The starting design is a helical minibinder of 74 residues that rests its second and third helices against a surface made mostly of loops. That surface belongs to the target, a cytochrome oxidase subunit II copper A binding domain-containing protein.

Target sequence: MRALIAHNPKRRLALRQMTVLAAGAALACVAHGEGPTVIRVHARKFTFTPDKITLKRGVPVVFELTGQDILMGFSIPDFNVRADVVPGQTVRLALTPDKTGTFDFLCDIFCGSGHETMNGTLTVT

Starting binder sequence: GREELKRLIRRLLREDPDARRFFDHVVRGAGTPEYERDLRDFRKFLLHQPETRDAAEEQTEEEFREIVDEIAAQ

The two are predicted to dock like this:
């Protein structure tokens, strides 16, 4: 009957055995920061900041995209992912790159006179 | 409706220089391979504007194209 419930992260904790006190503190630290790497990219006319990004193959990341002027795009064609960049919102785009190399990312929605040069470089090692 | 969306777009084009520039880019490309992509992107732009979102959602992509073509012809 006891399925379990452990919906509580600090419960899991515990695991381990602890040398007692000092161990308890260590366990809490270990439970903490295992989420995917967040990479913040800001789009404005006519630039991404940063415009050079380095990732590691097989390591998941989440791009947090913000924009300033008008609706824009963030596209990485060689990985077949894109998202709209909507002013006033943070838009998230996940990627786990599965190949190494140097790839472009670019704005794929018309944003004005500098649109055709609005791009950056993604390097995966 | 259709006539409501036309009126809203015409107002946006008068009041928003970015919307005017985007619309002009789209209609200048009529007859090119990029036109359908650019139309879709302009519709998406209107879907993110509170003032035009509901009226734009009511139209199919084909109906939207007809509306843009009508505005461009005037």
């Amino acid at each position: 009957m006891r399925a379990l419930i452990a919906h509580n992260p600090k419960r899991r904790l515990a695991l381990r055995q602890m040398t007692v006190l000092a161990a308890g503190a260590a366990l809490a630290c270990v439970a903490h920061g295992e989420g995917p790497t967040v990479i913040r990219v800001h789009a404005r006319k006519f630039t991404f900041t940063p415009d050079k990004i380095t990732l590691k193959r097989g390591v998941p990341v989440v791009f947090e995209l913000t924009g300033q002027d008008i609706l824009m795009g963030f596209s990485i064609p060689d990985f077949n992912v894109r998202a709209d960049v909507v002013p006033g919102q943070t838009v998230r785009l996940a990627l786990t790159p599965d190949k190494t190399g140097t790839f472009d990312f670019l704005c794929d929605i018309f944003c004005g006179s500098g649109h055709e040069t609005m791009n950056g470089t993604l390097t995966v090692t | 409706g259709r006539e409501e969306l036309k009126r809203l777009i015409r107002r946006l084009l008068r009041e928003d220089p970015d919307a005017r520039r985007f619309f002009d880019h789209v209609v200048r490309g009529a007859g090119t391979p990029e036109y359908e992509r650019d139309l879709r992107d302009f519709r998406k732009f209107l879907l993110h504007q509170p003032e035009t979102r509901d009226a734009a959602e009511e139209q199919t992509e084909e109906e939207f194209r007809e509306i843009v073509d009508e505005i461009a012809a005037q």

On binder helix 2, Asp18 forms a salt bridge with target Lys45, while Phe22 and His25 lie against target Phe110. On helix 3, Asp41 touches target Ile109, Lys44 pairs with target Asp84, and Phe45 and His48 meet target Leu71. All structures and effects on binding described here are computed, and none has been measured. Each round compares one mutation in the binder with the reference, the best design up to that point.

Round 1 tests Asp38Phe on helix 3, which is predicted to weaken binding. Asp38 has no lasting contact with the target, and the variant cannot be placed on the target reliably, so the contacts do not explain the loss.

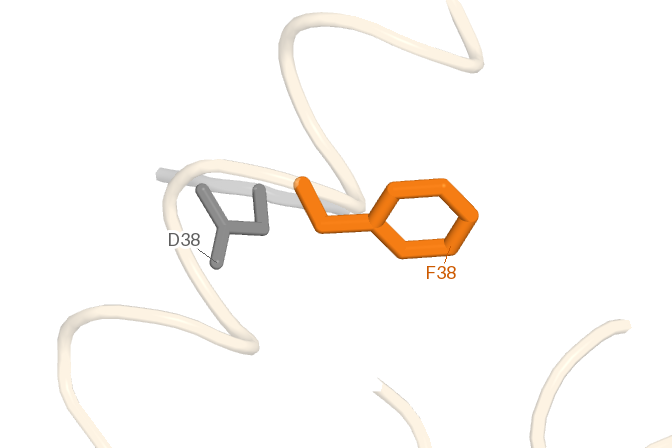
Asp38Phe, with the variant laid onto the reference pose, the old side chain gray and the new one orange; target residues, blue in the close-ups, are too distant to appear here. The close-ups each come from a single predicted structure, whose polar contacts are dashed; the discussion ignores those that don't recur across predictions.

In round 2, His25Val comes out far behind in the prediction. His25 lies against target Phe110, and with valine there is no dependable model of the complex. A short, branched side chain probably cannot replace the ring's contact, and valine is also a poor helix former.

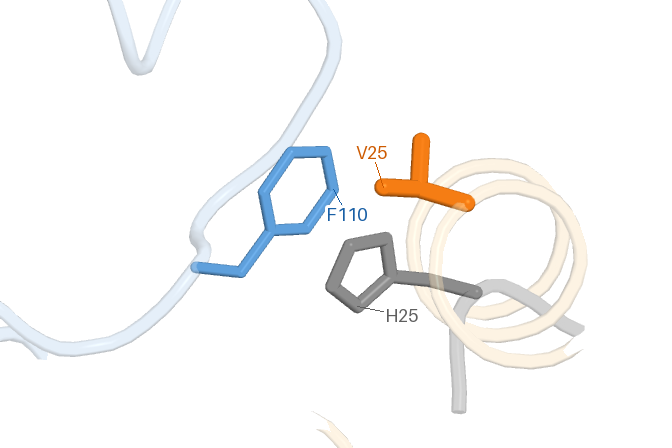
His25Val beside target Phe110.

Round 3 makes Asp41Glu, and computed binding goes down sharply. Asp41 touches target Ile109, whereas the glutamate variant has no well-defined placement. The charge is unchanged, which suggests that the extra methylene group is hard to accommodate.

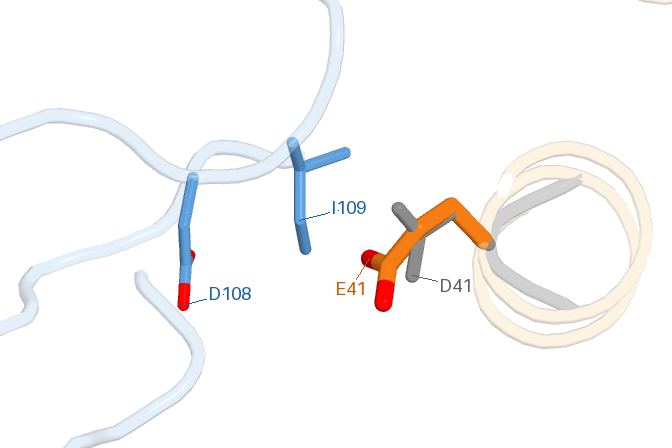
Asp41Glu overlaid on the reference pose, with target Asp108 and Ile109.

Asp18Asn, in round 4, is strongly disfavored by the calculation. Asp18 pairs with target Lys45 and touches target Ile70, but how the variant sits is uncertain. Asparagine has nearly the same shape without the charge, so it probably gives up the salt bridge and offers nothing in return.

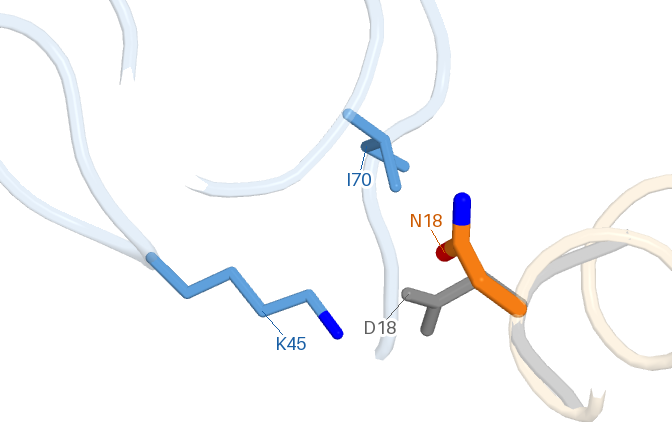
Asp18Asn overlaid on the reference pose, with target Lys45 and Ile70.

Round 5 introduces Arg37Lys, which is predicted to strengthen binding. The arginine on helix 3 holds no steady contact, while lysine donates a hydrogen bond to the backbone of target Asp108. Its compact amino group may fit this loop better than the broad guanidinium group does. The variant becomes the reference.

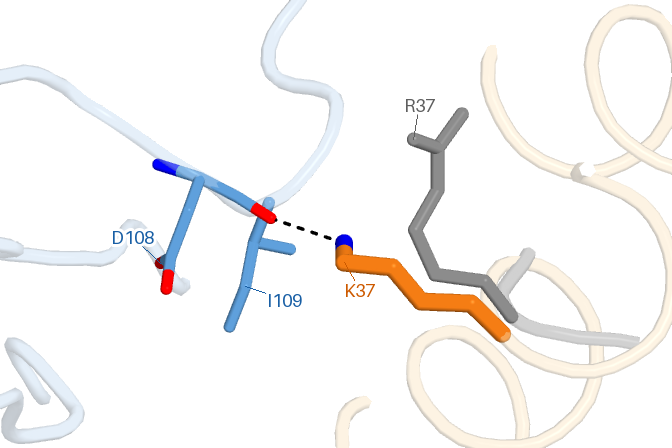
Arg37Lys with target Asp108 and Ile109.

With Arg21Glu in round 6, computed binding goes up. Arg21, on helix 2, holds a positive charge close to target Lys45. Glutamate instead settles against target Phe110 and Gly112 and accepts a hydrogen bond from the backbone of target Ser113. Both the relief of repulsion and the new contacts could contribute. Glu21 joins Lys37 in the reference.

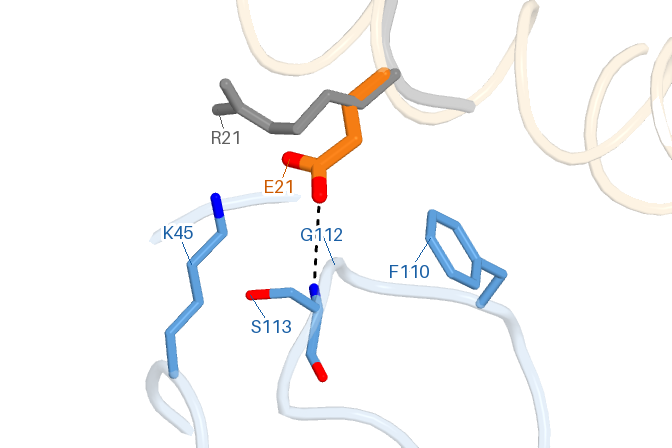
Arg21Glu among target Lys45, Phe110, Gly112 and Ser113.

In round 7, Lys37Met is predicted to weaken binding greatly. The hydrogen bond to the backbone of target Asp108 disappears, and methionine finds no stable partner. Since both side chains are long and flexible, lysine's value here appears to lie in its charged tip.

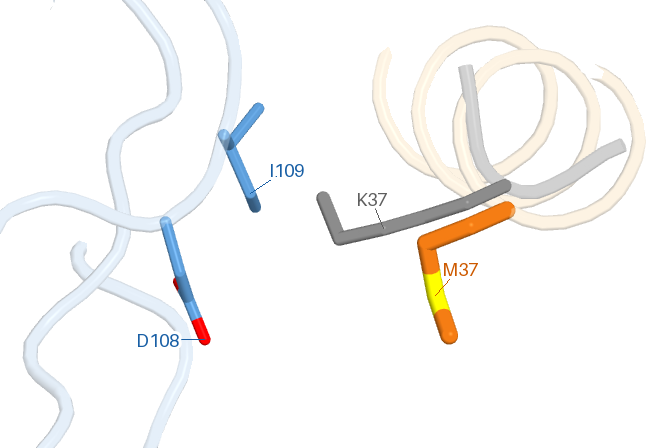
Lys37Met with target Asp108 and Ile109.

Round 8 tries Phe22Tyr, which comes out behind in the prediction. Phe22 reaches from helix 2 to both Ile109 and Phe110 of the target, but tyrosine keeps only the Phe110 contact. The added hydroxyl may suit this nonpolar patch poorly and displace the ring.

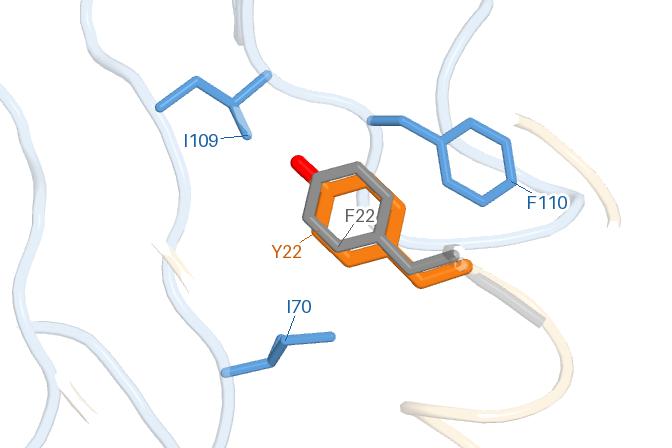
Phe22Tyr near target Ile70, Ile109 and Phe110.

The calculation strongly disfavors Lys44Gln in round 9. Lys44 lies against target Leu71 and forms a salt bridge with target Asp84, while the shorter, neutral glutamine only grazes them. Removing the like charge near target Arg82 apparently does not make up for these losses.

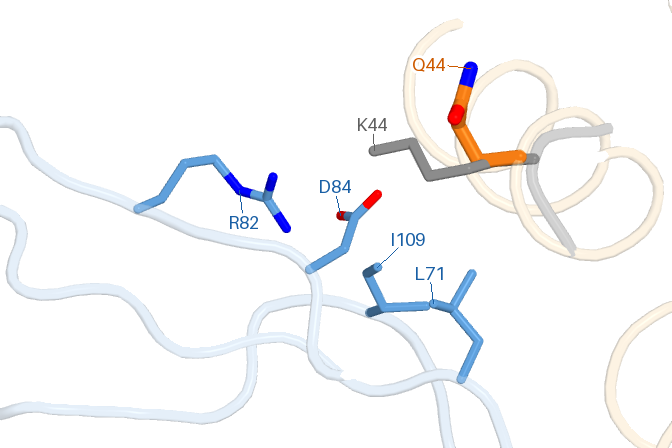
Lys44Gln with target Leu71, Arg82, Asp84 and Ile109.

In round 10, His48Val comes out ahead in the prediction. Both side chains touch target Leu71 and Val86 from helix 3, and binder Lys44 loses its contact with Leu71, so the contacts alone do not account for the gain. A plausible reading is that two aliphatic partners prefer valine to a polar imidazole ring. The reference now carries Glu21, Lys37 and Val48.

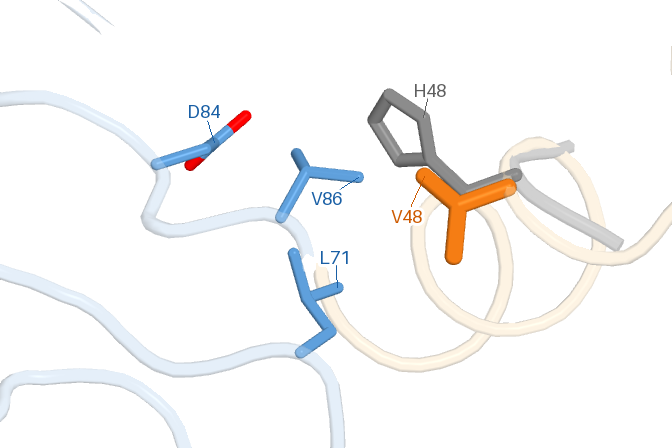
His48Val with target Leu71, Asp84 and Val86.

Round 11 reverses a charge with Lys44Glu, and computed binding falls steeply. Glutamate touches target Leu71, but the salt bridge with target Asp84 gives way to two neighboring negative charges. As with glutamine, the result points to a need for positive charge here.

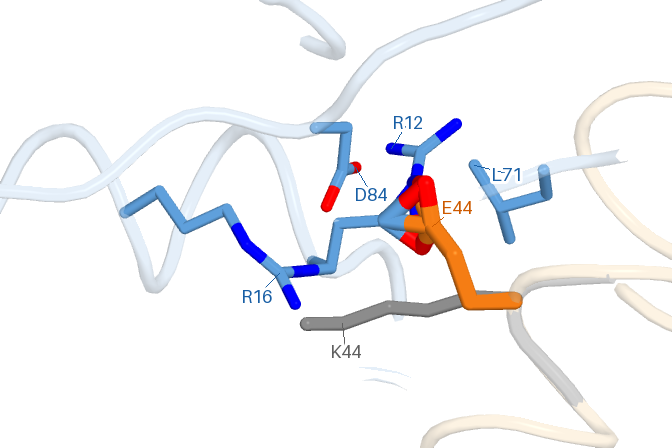
Lys44Glu, with the reference binder laid onto the new pose, and target Arg12, Arg16, Leu71 and Asp84.

Glu21Tyr, in round 12, is predicted to weaken binding by a wide margin. Glutamate rests on target Phe110 and bonds to the backbone of target Ser113. Tyrosine loses that bond and only brushes Phe110, perhaps because its bulky, rigid ring fits poorly beside the loop.

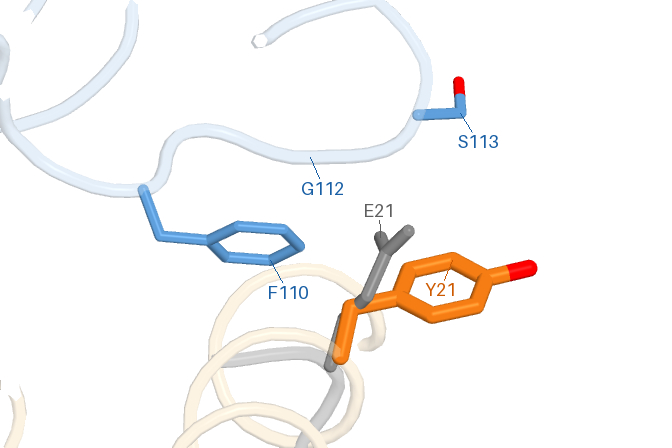
Glu21Tyr beside target Phe110, Gly112 and Ser113.

Round 13 tests Glu21Leu, which leaves computed binding about level. Leucine also lacks the bond to target Ser113 and makes little contact with Phe110, so those losses alone cannot explain the tyrosine result. Together, the variants suggest that avoiding positive charge and aromatic bulk matters more here than any one contact. The reference keeps Glu21.

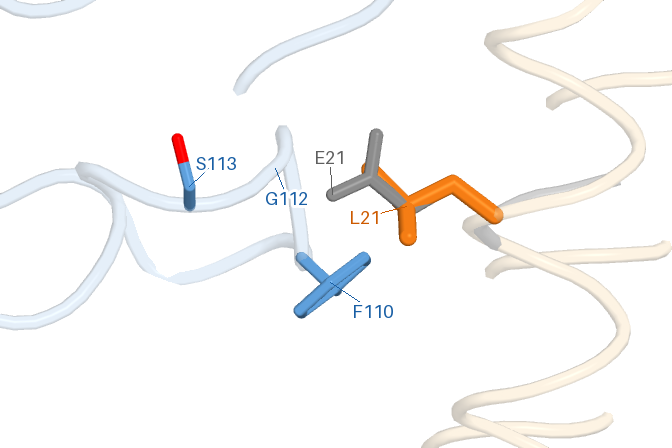
Glu21Leu beside target Phe110, Gly112 and Ser113.

In round 14, Asp18Phe comes out roughly even in the prediction. The salt bridge with target Lys45 is gone, but the ring keeps the contact with target Ile70 and adds Phe110 and Cys111. Elsewhere, binder Phe45 parts from target Leu71. New nonpolar packing seems to offset the losses, a compensation that asparagine is unlikely to provide. Asp18 stays in the reference.

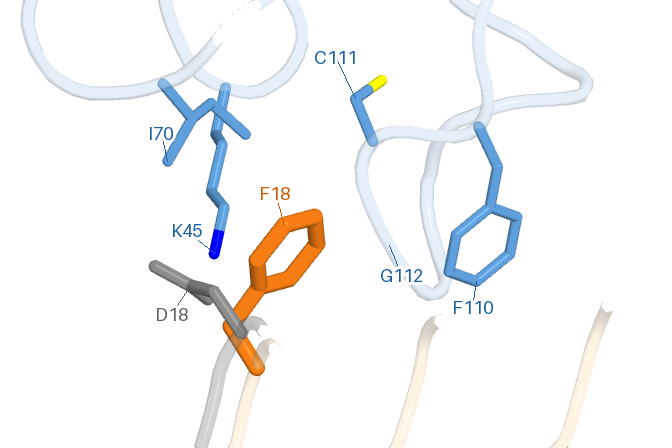
Asp18Phe among target Lys45, Ile70, Phe110, Cys111 and Gly112.

Round 15 makes Asp41His, which is disfavored by the calculation. Histidine still touches target Ile109, and binder Lys44 regains target Leu71, but binder Lys37 loses its hydrogen bond to the backbone of target Asp108. The cost of the larger side chain may therefore fall on its neighbor one helical turn away.

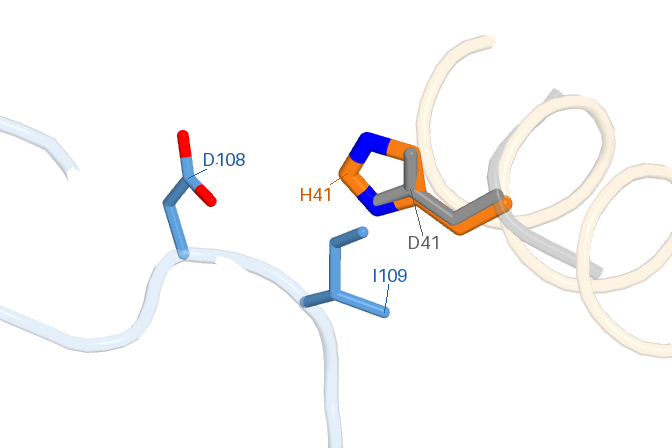
Asp41His with target Asp108 and Ile109.

With Asp41Tyr in round 16, computed binding goes down markedly. Tyrosine keeps target Ile109 and reaches target Arg82, and binder Lys44 again touches target Leu71, yet the bond from Lys37 to the target backbone is once more lost. Glutamate, histidine and tyrosine are all larger than aspartate, so limited room is a reasonable explanation for all three.

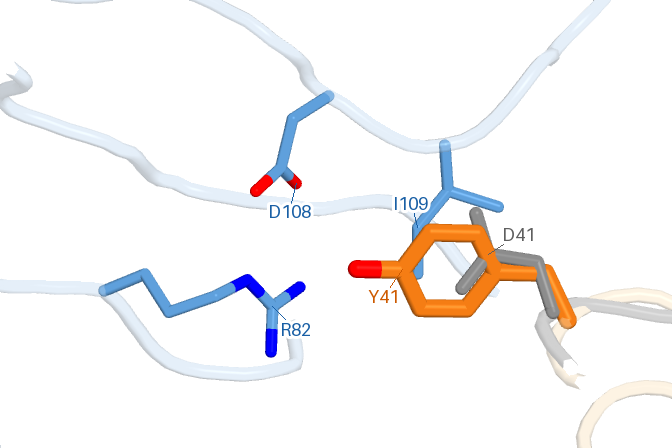
Asp41Tyr with target Arg82, Asp108 and Ile109.

In round 17, Lys44His comes out far behind in the prediction. Histidine touches target Leu71 and Asp84, and a hydrogen bond to Asp84 replaces the salt bridge. The binder also shifts, and its Val48 loses contact with target Val86. A shorter, mostly neutral side chain seems unable to stand in for lysine even when it reaches the same partner.

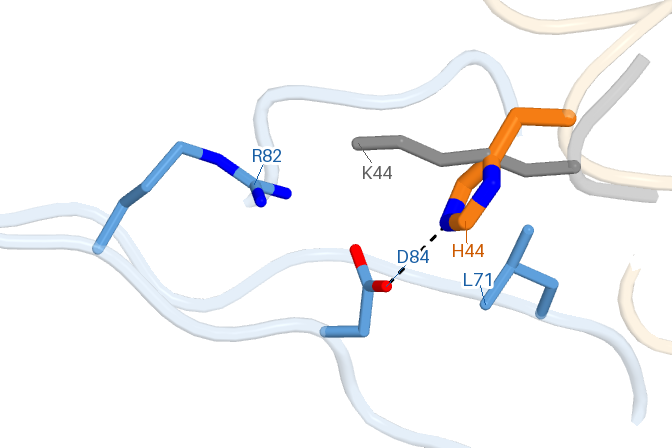
Lys44His with target Leu71, Arg82 and Asp84.

The best design overall is the reference set in round 10. It combines Arg21Glu, Arg37Lys and His48Val, has a confidently modelled interface, and comes out far ahead of the starting design in the prediction.

Final binder sequence: GREELKRLIRRLLREDPDAREFFDHVVRGAGTPEYEKDLRDFRKFLLVQPETRDAAEEQTEEEFREIVDEIAAQ

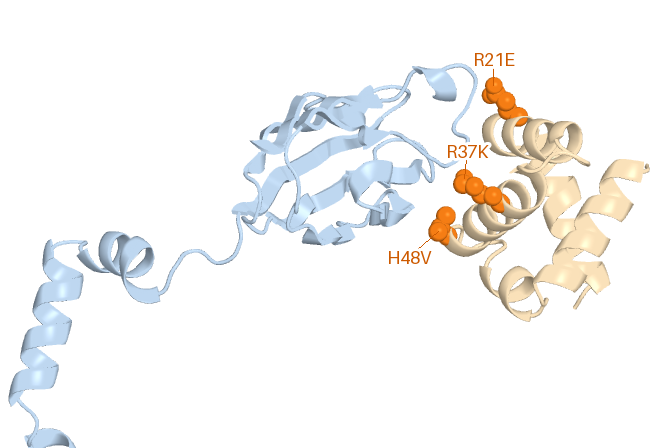
The final complex, with the target pale blue, the binder pale orange and the side chains of Glu21, Lys37 and Val48 as orange spheres.

Against this target, the predictions favor a binder that covers the nonpolar loop residues and places charged groups precisely around them. On helix 2, they favor phenylalanine at position 22 against target Ile109 and Phe110, with the ring of His25 also on Phe110. Position 18 can either pair with target Lys45 as aspartate or pack more widely as phenylalanine. Position 21 accepts glutamate or leucine, while arginine and tyrosine are disfavored.

On helix 3, the predictions favor lysine at position 37 for the backbone of target Asp108, lysine at 44 for target Asp84, and a small aspartate between them at 41. Valine at 48 suits target Leu71 and Val86, alongside binder Phe45, which covers target Ile70 and Leu71 but is never varied. The changes they advise against are removing the positive charge at 37 or 44, enlarging 41, adding a hydroxyl at 22, and placing asparagine at 18, valine at 25 or phenylalanine at 38.